# Recognition of a HAD Family Hydrolase by a Helical Minibinder

The starting design was an 88-residue helical minibinder set against a HAD family hydrolase from Planctomycetota.

Target sequence: MNIAFDIDDTITRHPVFFALVSQALVQAGHRVLILTFRDEHYRETTEADLHTWGITYDQLICWSMETCDLADIDTWKAEECRRHGVDVFFEDDPDVLARVDAATVCFMPFGSVSKSQKWNLTTARR

Starting binder sequence: MKRKISSGKLMAILNYYFLKNEPLFEEAARLARDGARAEEGEELYEELKRILRRDLIAWLEENGYEYDEEEVDEDIEDVVRVFREQNA

A model of the two together, with the target as the first chain:
């Protein structure tokens, strides 16, 4: 299967859990995708954070202000799920999830091991 | 009924408006490093923060999101502070 994870307020709520799940899925022969609004400009910083948390993934898919229109911000992830054949998607944004095809199994995480720290482009370790 | 914006989405929108003004942020940094013109640099940073705030709030309101003005101001200050540190 193809399983996609959002980063902010998804992986970051429970990084130990998502590290374990991502590793188990890849070991079982599934494909793990990371699908994030963290801009393509900050790809290296995003990859460093994923490695620090221990996330195992096959592909990182980033939003890009250069190629993506803000008018599509609620539909972009749903289109990427369709394009990549995503079977399962973990995402915290209900407006995004509302646009995902009904055939995709969606999970919205709750709870957090710590208070959410807001991410921004400058604190993502440029 | 207003809804809460996700953290990732908010930062994508703030990043969009910041990057639209990046040449002016670079000018503010240059001025701030020039001792004779440092006050002009500080004034430009303050104007750019006002522009970011105006544009971000306008977008949130147009799209029906609730927001806390103090939290918006804190997010903008954080982005600008880190930019200034990286361009000092």
């Amino acid at each position: 299967m193809n399983i996609a994870f959002d980063i902010d307020d998804t992986i970051t709520r429970h990084p130990v859990f998502f590290a374990l799940v991502s590793q188990a899925l890849v070991q079982a022969g599934h494909r793990v995708l990371i699908l994030t609004f963290r801009d393509e400009h900050y790809r290296e910083t995003t990859e460093a954070d994923l490695h620090t948390w221990g996330i195992t993934y096959d592909q990182l898919i980033c939003w890009s202000m250069e190629t993506c229109d803000l008018a599509d911000i609620d539909t972009w992830k749903a289109e990427e799920c369709r394009r990549h054949g995503v079977d399962v998607f973990f995402e915290d944004d209900p407006d995004v999830l509302a646009r995902v095809d009904a055939a995709t199994v969606c999970f919205m995480p709750f709870g957090s091991v710590s208070k959410s720290q807001k991410w921004n482009l400058t604190t993502a370790r440029r | 009924m207003k809804r809460k914006i996700s953290s990732g989405k908010l930062m994508a929108i703030l990043n969009y408006y910041f990057l639209k003004n990046e040449p002016l942020f670079e000018e503010a940094a240059r001025l701030a490093r020039d001792g004779a013109r440092a006050e002009e640099g500080e004034e430009l940073y303050e104007e750019l923060k006002r522009i970011l705030r105006r544009d971000l709030i306008a977008w949130l309101e147009e799209n029906g999101y609730e927001y806390d003005e103090e939290e918006v101001d804190e997010d903008i200050e954080d982005v600008v502070r880190v930019f200034r540190e990286q361009n000092a």

All structures and outcomes described here came from computational prediction and evaluation of the modelled interface, and none was measured.

The binder lay with its first helix along the target. Its K9 packed against the target's F37 and I73 and formed salt bridges with an acidic patch comprising D74, D93 and D95. Binder residues R3, S6 and Y65 added polar contacts to the same patch. Along helix 1, the binder's M11, I13, N15, Y16 and L19 rested on the target's W119, I73, L121, L70 and M65, respectively. From helix 4, binder D75 paired with target K118.

A script chose the mutations. Each design was built on, and compared with, the best one so far, here called the reference.

## Helices 1 and 4 and their surroundings

The E22->Q variant was predicted to bind about as well as the starting design. Neither side chain at this position in binder helix 2 kept a steady contact with the target, so removing the charge probably disturbed nothing of importance. The mutation was not kept.

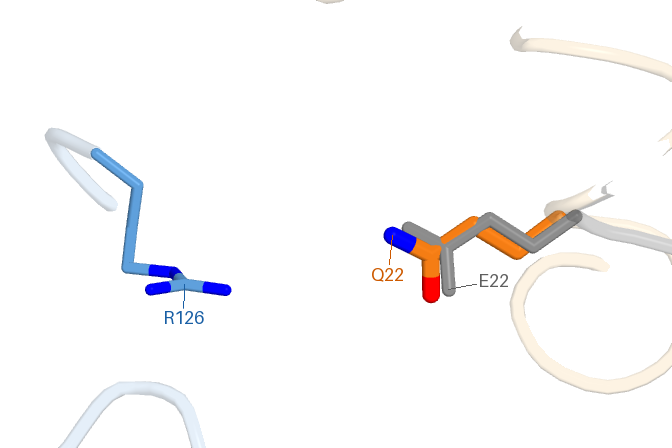
E22->Q near the target's R126, with the old side chain in gray, the new one in orange and the target in blue. These views use one predicted model apiece and draw its polar contacts as dashes; some don't hold up in repeat predictions, and the text doesn't count them.

With N15->H/D78->M, the modelled hold on the target was neither tighter nor looser. The binder's N15 had packed on target L121; histidine also reached W119 and hydrogen-bonded to the L121 backbone. Position 78 in helix 4 only grazed the target with either side chain. Elsewhere, binder R3 gained a salt bridge to target D74, while K9 left target F37 and Y65 lost its hydrogen bond to target D95. Gains and losses may have cancelled, and the reference stood.

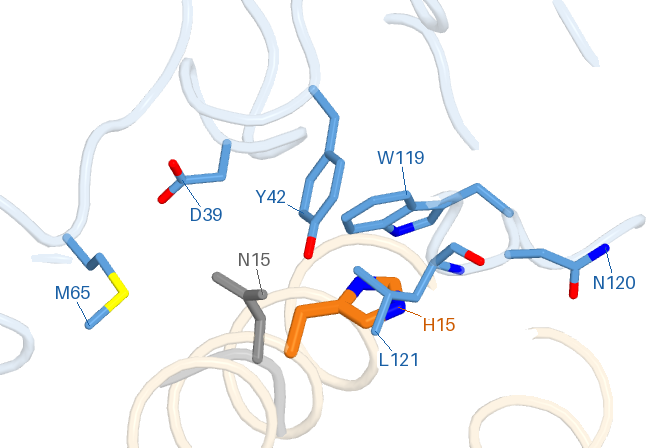
N15->H with target residues D39, Y42, M65, W119, N120 and L121.

Introducing I13->F/D75->L left the predicted affinity about where it was. The binder's I13 had packed on target I73, whereas phenylalanine merely brushed L70. Leucine at 75 exchanged the salt bridge with target K118 for nonpolar packing on W119 and L121. The binder shifted, bringing its K4 and L10 onto target W119 in place of M11, and its Y16 onto target W63. This arrangement offered no net advantage and was set aside.

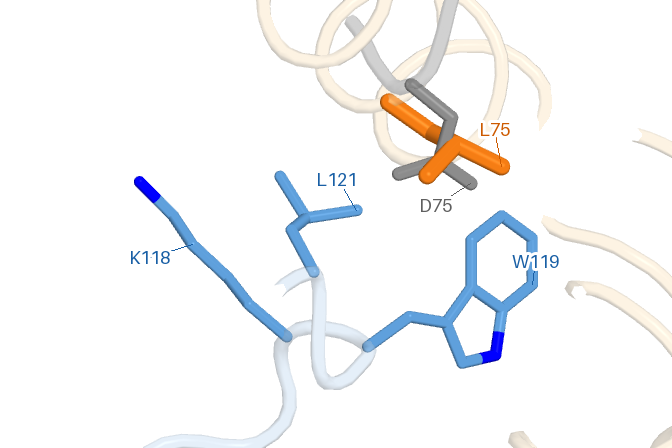
D75->L with target residues K118, W119 and L121.

In this binder, E70->D did not appreciably alter computed binding. The mutation shortened an acidic side chain in helix 4 that had no lasting contact with the target before or after, and it was not retained.

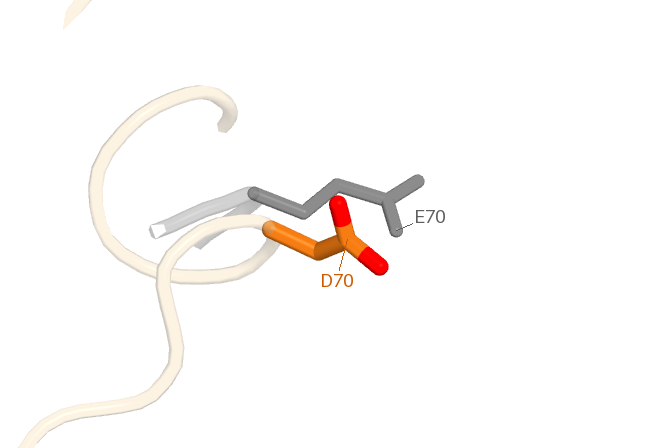
E70->D, with no target residue close enough to be drawn.

The E22->R/D78->N variant was expected to bind about as well as the reference. Reversing the charge at binder position 22 found no partner, and asparagine at 78 gave up only a glancing contact with target N120. Although the binder settled somewhat differently, the starting design remained the reference.

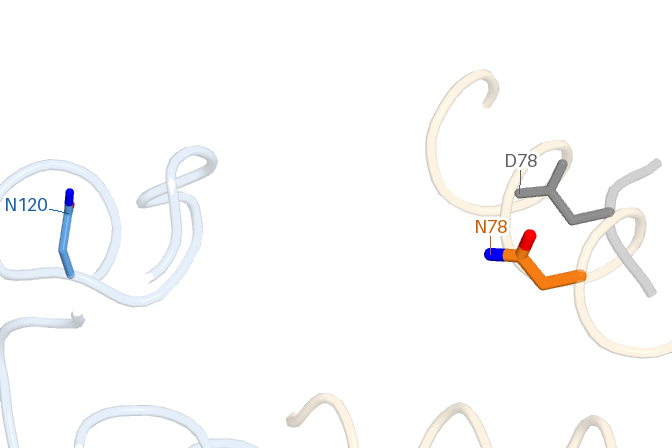
D78->N beside the target's N120.

## The methionine surface and the acidic patch

For L19->F, the predicted effect was a tighter hold on the target. Both leucine and phenylalanine at this helix 1 position packed on target M65. An aromatic ring offers a broad face to the flexible, polarizable side chain of methionine, which plausibly improved the fit. The binder's F18 and Q86 also came to rest on the target's T123 and A124. This design became the reference.

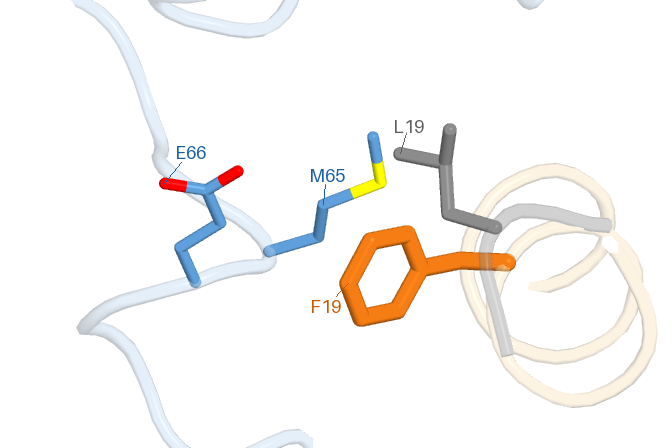
L19->F with the target's M65 and E66.

Introducing A58->G kept the modelled affinity essentially unchanged. Neither residue at this position in binder helix 3 engaged the target. The contact between binder F18 and target T123 disappeared, suggesting that it had contributed little. Alanine was kept.

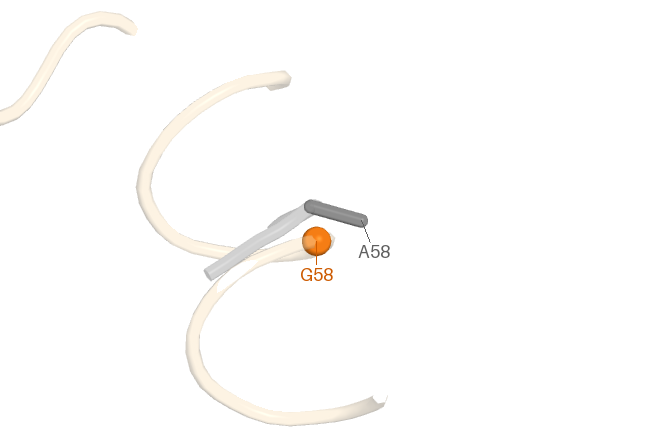
A58->G, with no target residue near enough to appear.

K9->M reduced predicted binding. Methionine preserved the packing on target F37 and I73 and lay against D74, but could not replace the salt bridges to D74, D93 and D95. Lysine suits such a site because its hydrocarbon stem covers nonpolar groups while its charged tip compensates clustered carboxylates, and losing that charge was the likely cause. In addition, binder R3 came close to the like-charged target R99, and binder F18, Y65 and Q86 lost contacts. The lysine stayed.

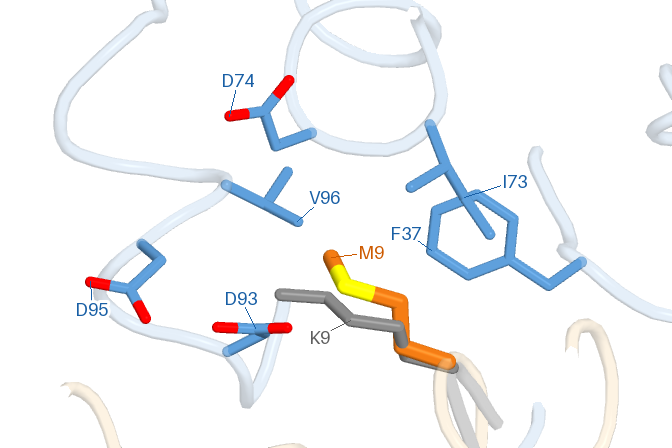
K9->M among target residues F37, I73, D74, D93, D95 and V96.

## The target's C-terminal loop and the aspartates near its N terminus

The E71->N/Q86->R variant was predicted to match the reference. In binder helix 4, asparagine at 71 gave up a salt bridge with target K118, and arginine at 86 only skimmed target A124, on which glutamine had packed. Binder R3 gained a salt bridge with target D74 and N15 reached T122, while R3 and Y65 lost contacts with target D95. The pairing with K118 appeared dispensable, or at least replaceable. Neither mutation was carried forward.

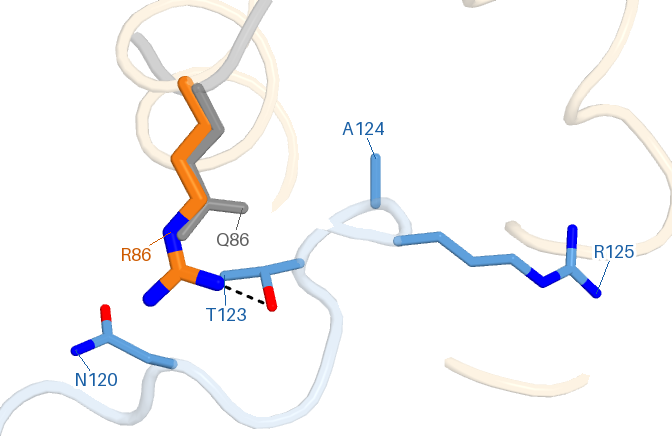
Q86->R with target residues N120, T123, A124 and R125.

With S7->T/W59->Y, the modelled hold became tighter. Threonine at the start of binder helix 1 kept the serine's hydrogen bond to target D9 and added packing on D8 and K118, as its extra methyl group would allow. In helix 3, tyrosine packed on target L70, whereas tryptophan had only brushed L70 and I73. Binder R3 also paired with target D74 and binder D75 packed on W119, although the F18 and Y65 contacts were lost. Either mutation could have supplied the gain, and both entered the reference.

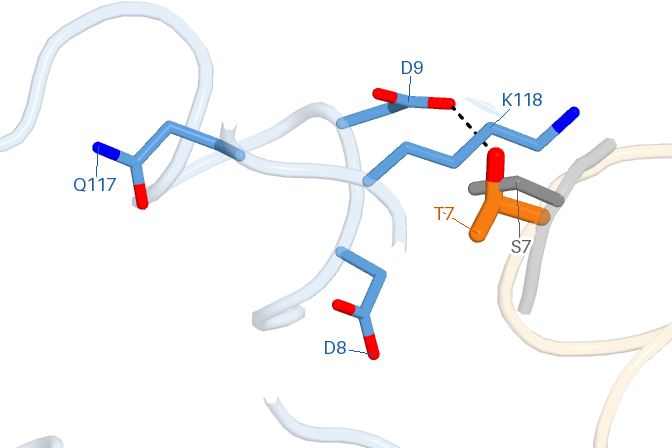
S7->T with target residues D8, D9, Q117 and K118.

Introducing G8->V/K9->N/D75->Y lowered the predicted affinity sharply. No reliable bound arrangement emerged, so only the former contacts could guide interpretation. Binder G8 had lain close to target D8 and F37, where a branched side chain might not fit. Asparagine lacked the reach and charge with which K9 had served the acidic patch, and tyrosine removed the charge that had paired D75 with target K118. The damage could not be assigned to one mutation, and all were discarded.

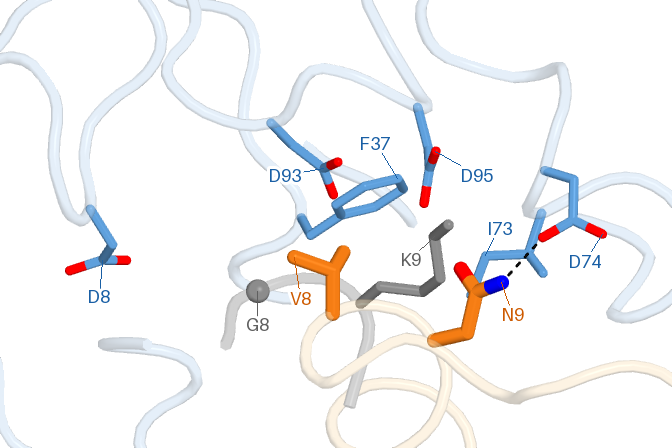
K9->N and G8->V with target residues D8, F37, I73, D74, D93 and D95.

In this binder, G8->M/M11->E/F18->E greatly reduced computed binding. Methionine at 8 pressed against target D8, F37 and R38, while binder T7 lost its contacts with target D8 and D9, and S6 its packing on D93. Glutamate at 11 stayed on target W119 and hydrogen-bonded to the N120 backbone, but gave up the methionine's packing on T122 and T123. Glutamate at 18 hydrogen-bonded to target T123, and binder R3 again approached target R99. Bulk at position 8 may have displaced the start of the helix, though the new acidic groups could also have been costly. The reference was retained.

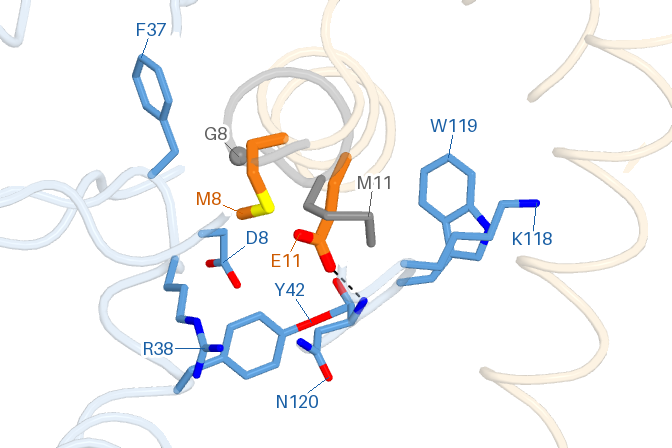
M11->E and G8->M with target residues D8, F37, R38, Y42, K118, W119 and N120.

The T7->S/F19->L/F25->Y variant was expected to bind less tightly than the reference. Serine at 7 still hydrogen-bonded to target D9 but no longer packed on D8 and K118. The binder's F19 had by now reached target H41 as well as M65; leucine touched M65 and A124 instead. Position 25 stayed clear of the target, and binder R3 lost its salt bridge to D74. The result was consistent with a preference for T7 and F19, without separating their contributions, and the design was dropped.

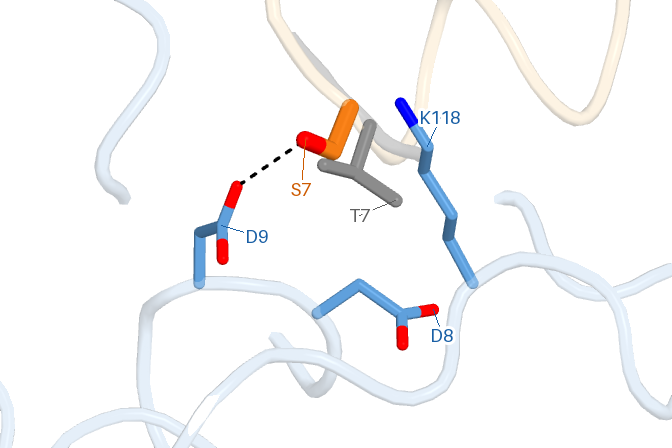
T7->S with target residues D8, D9 and K118.

## Around the target's W119 and Y42

For M11->Y/F25->Y/L44->F, the predicted effect was a tighter hold. Binder M11 had packed on target W119, T122 and T123. Tyrosine packed on D8 and W119 and hydrogen-bonded to W119, combining an aromatic surface with a polar group. Y25 only grazed target H41, and F44 in helix 3 made no steady contact. The binder shifted, placing its A12, N15 and V82 on the target's W63, D39 and Y42, while K9 left F37 and D75 left W119. Y11 was the most direct candidate for the gain, but the others could have influenced the seating. All three were carried forward.

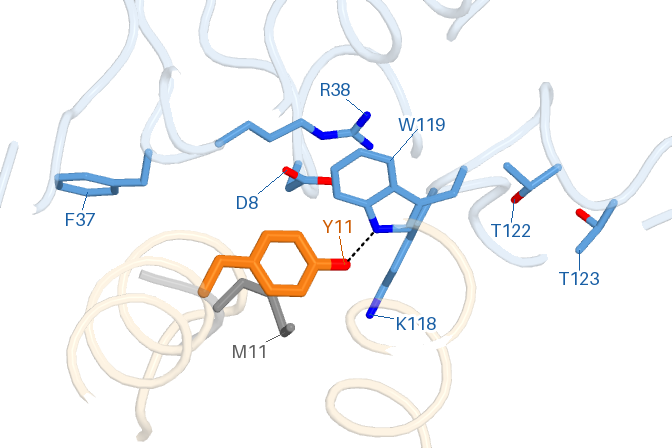
M11->Y with target residues D8, F37, R38, K118, W119, T122 and T123.

Introducing N15->S/D75->S raised the modelled affinity. Serine at 15 packed on target D39 as asparagine had, while serine at 75 gave up the salt bridge with target K118. Binder K9 regained packing on target F37 and added packing on D93, though it lost its salt bridge to D95. The backbone of binder V79 gained a hydrogen bond to target Y42. The smaller side chains may have let the helices settle more closely, since their own contacts did not explain the improvement. This became the reference.

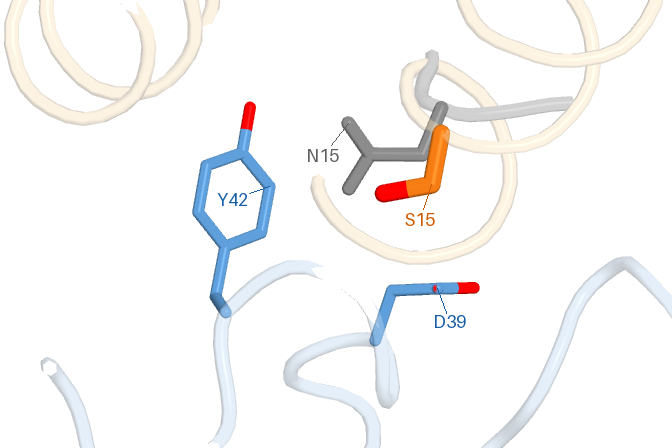
N15->S with the target's D39 and Y42.

R37->P/V79->N/R81->L made no real difference to predicted binding. Position 37 lay in a binder loop that did not engage the target. Asparagine at 79 lost the valine's packing on target Y42 but kept the backbone hydrogen bond, which needs no particular side chain. Leucine at 81 packed on target R125, where arginine had made only glancing contacts, and binder R3 lost its packing on target D95. The mutations were not adopted.

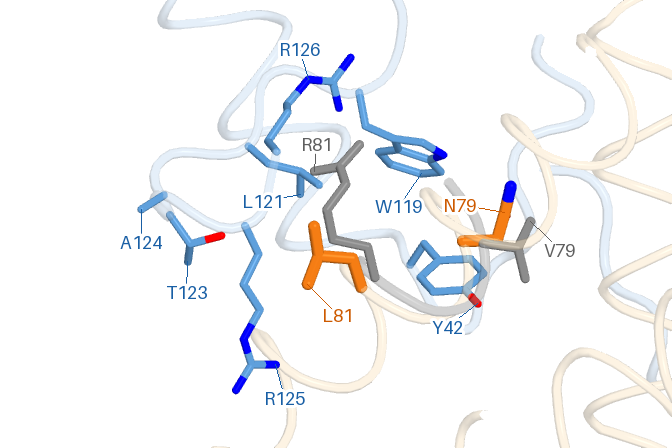
R81->L and V79->N with target residues Y42, W119, L121, T123, A124, R125 and R126.

The E85->K variant was predicted to bind about as well as the reference. Binder E85 had packed on target L121 and T122 and hydrogen-bonded to the T122 backbone. Lysine made no steady contact, and binder Y11 also lost its hydrogen bond to target W119. The contacts did not explain why these losses cost so little. Glutamate was kept.

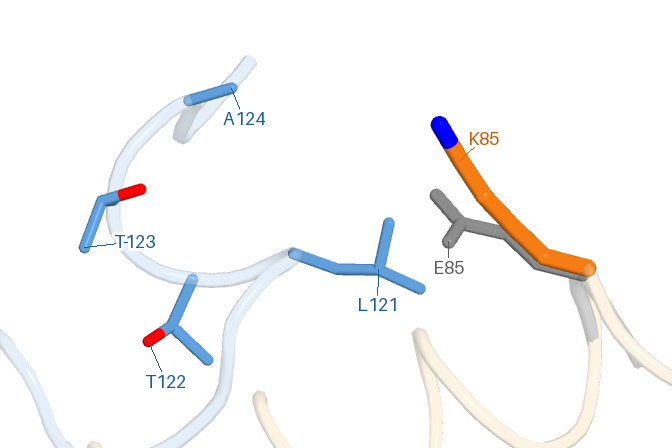
E85->K with target residues L121, T122, T123 and A124.

## What the target wanted from a binder

The best design carried S7->T/M11->Y/N15->S/L19->F/F25->Y/L44->F/W59->Y/D75->S. It was predicted to bind far better than the start, with a confidently modelled interface.

Final binder sequence: MKRKISTGKLYAILSYYFFKNEPLYEEAARLARDGARAEEGEEFYEELKRILRRDLIAYLEENGYEYDEEEVDESIEDVVRVFREQNA

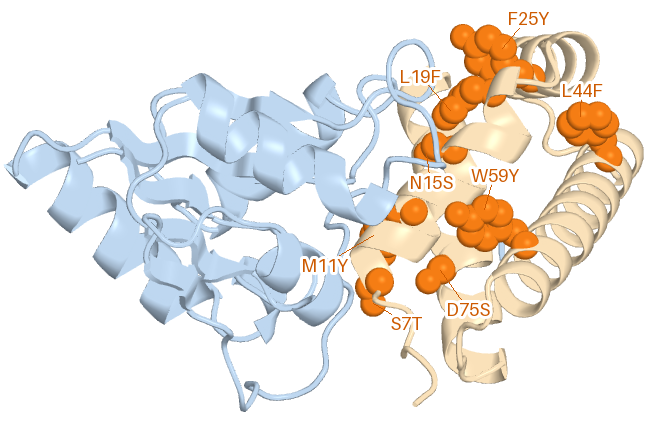
The whole final complex, with the target in pale blue, the binder in pale orange and the side chains that differ from the start as orange spheres.

The predictions favored an interface carried by binder helix 1. The clearest preferences, each shown by a single mutation, were for a long cationic side chain at position 9, facing the target's acidic patch alongside binder R3 and S6, and an aromatic ring at 19, against target M65 and eventually H41 and Y42. Combined mutations supported threonine at 7 beside target D8 and D9, tyrosine at 11 against W119, tyrosine at 59 against L70, and small serines at 15 and 75. Helix 4 completed the modelled interface, with binder V79, V82, F83 and Q86 gathered around target Y42.

The predictions argued against removing the charge at binder position 9 and, less conclusively, against replacing G8 with anything bulky or putting acidic residues at 11 and 18. They gave little reason to preserve salt bridges to target K118, or to expect gains from binder positions such as 22, 58 and 70, which made no steady contact with the target.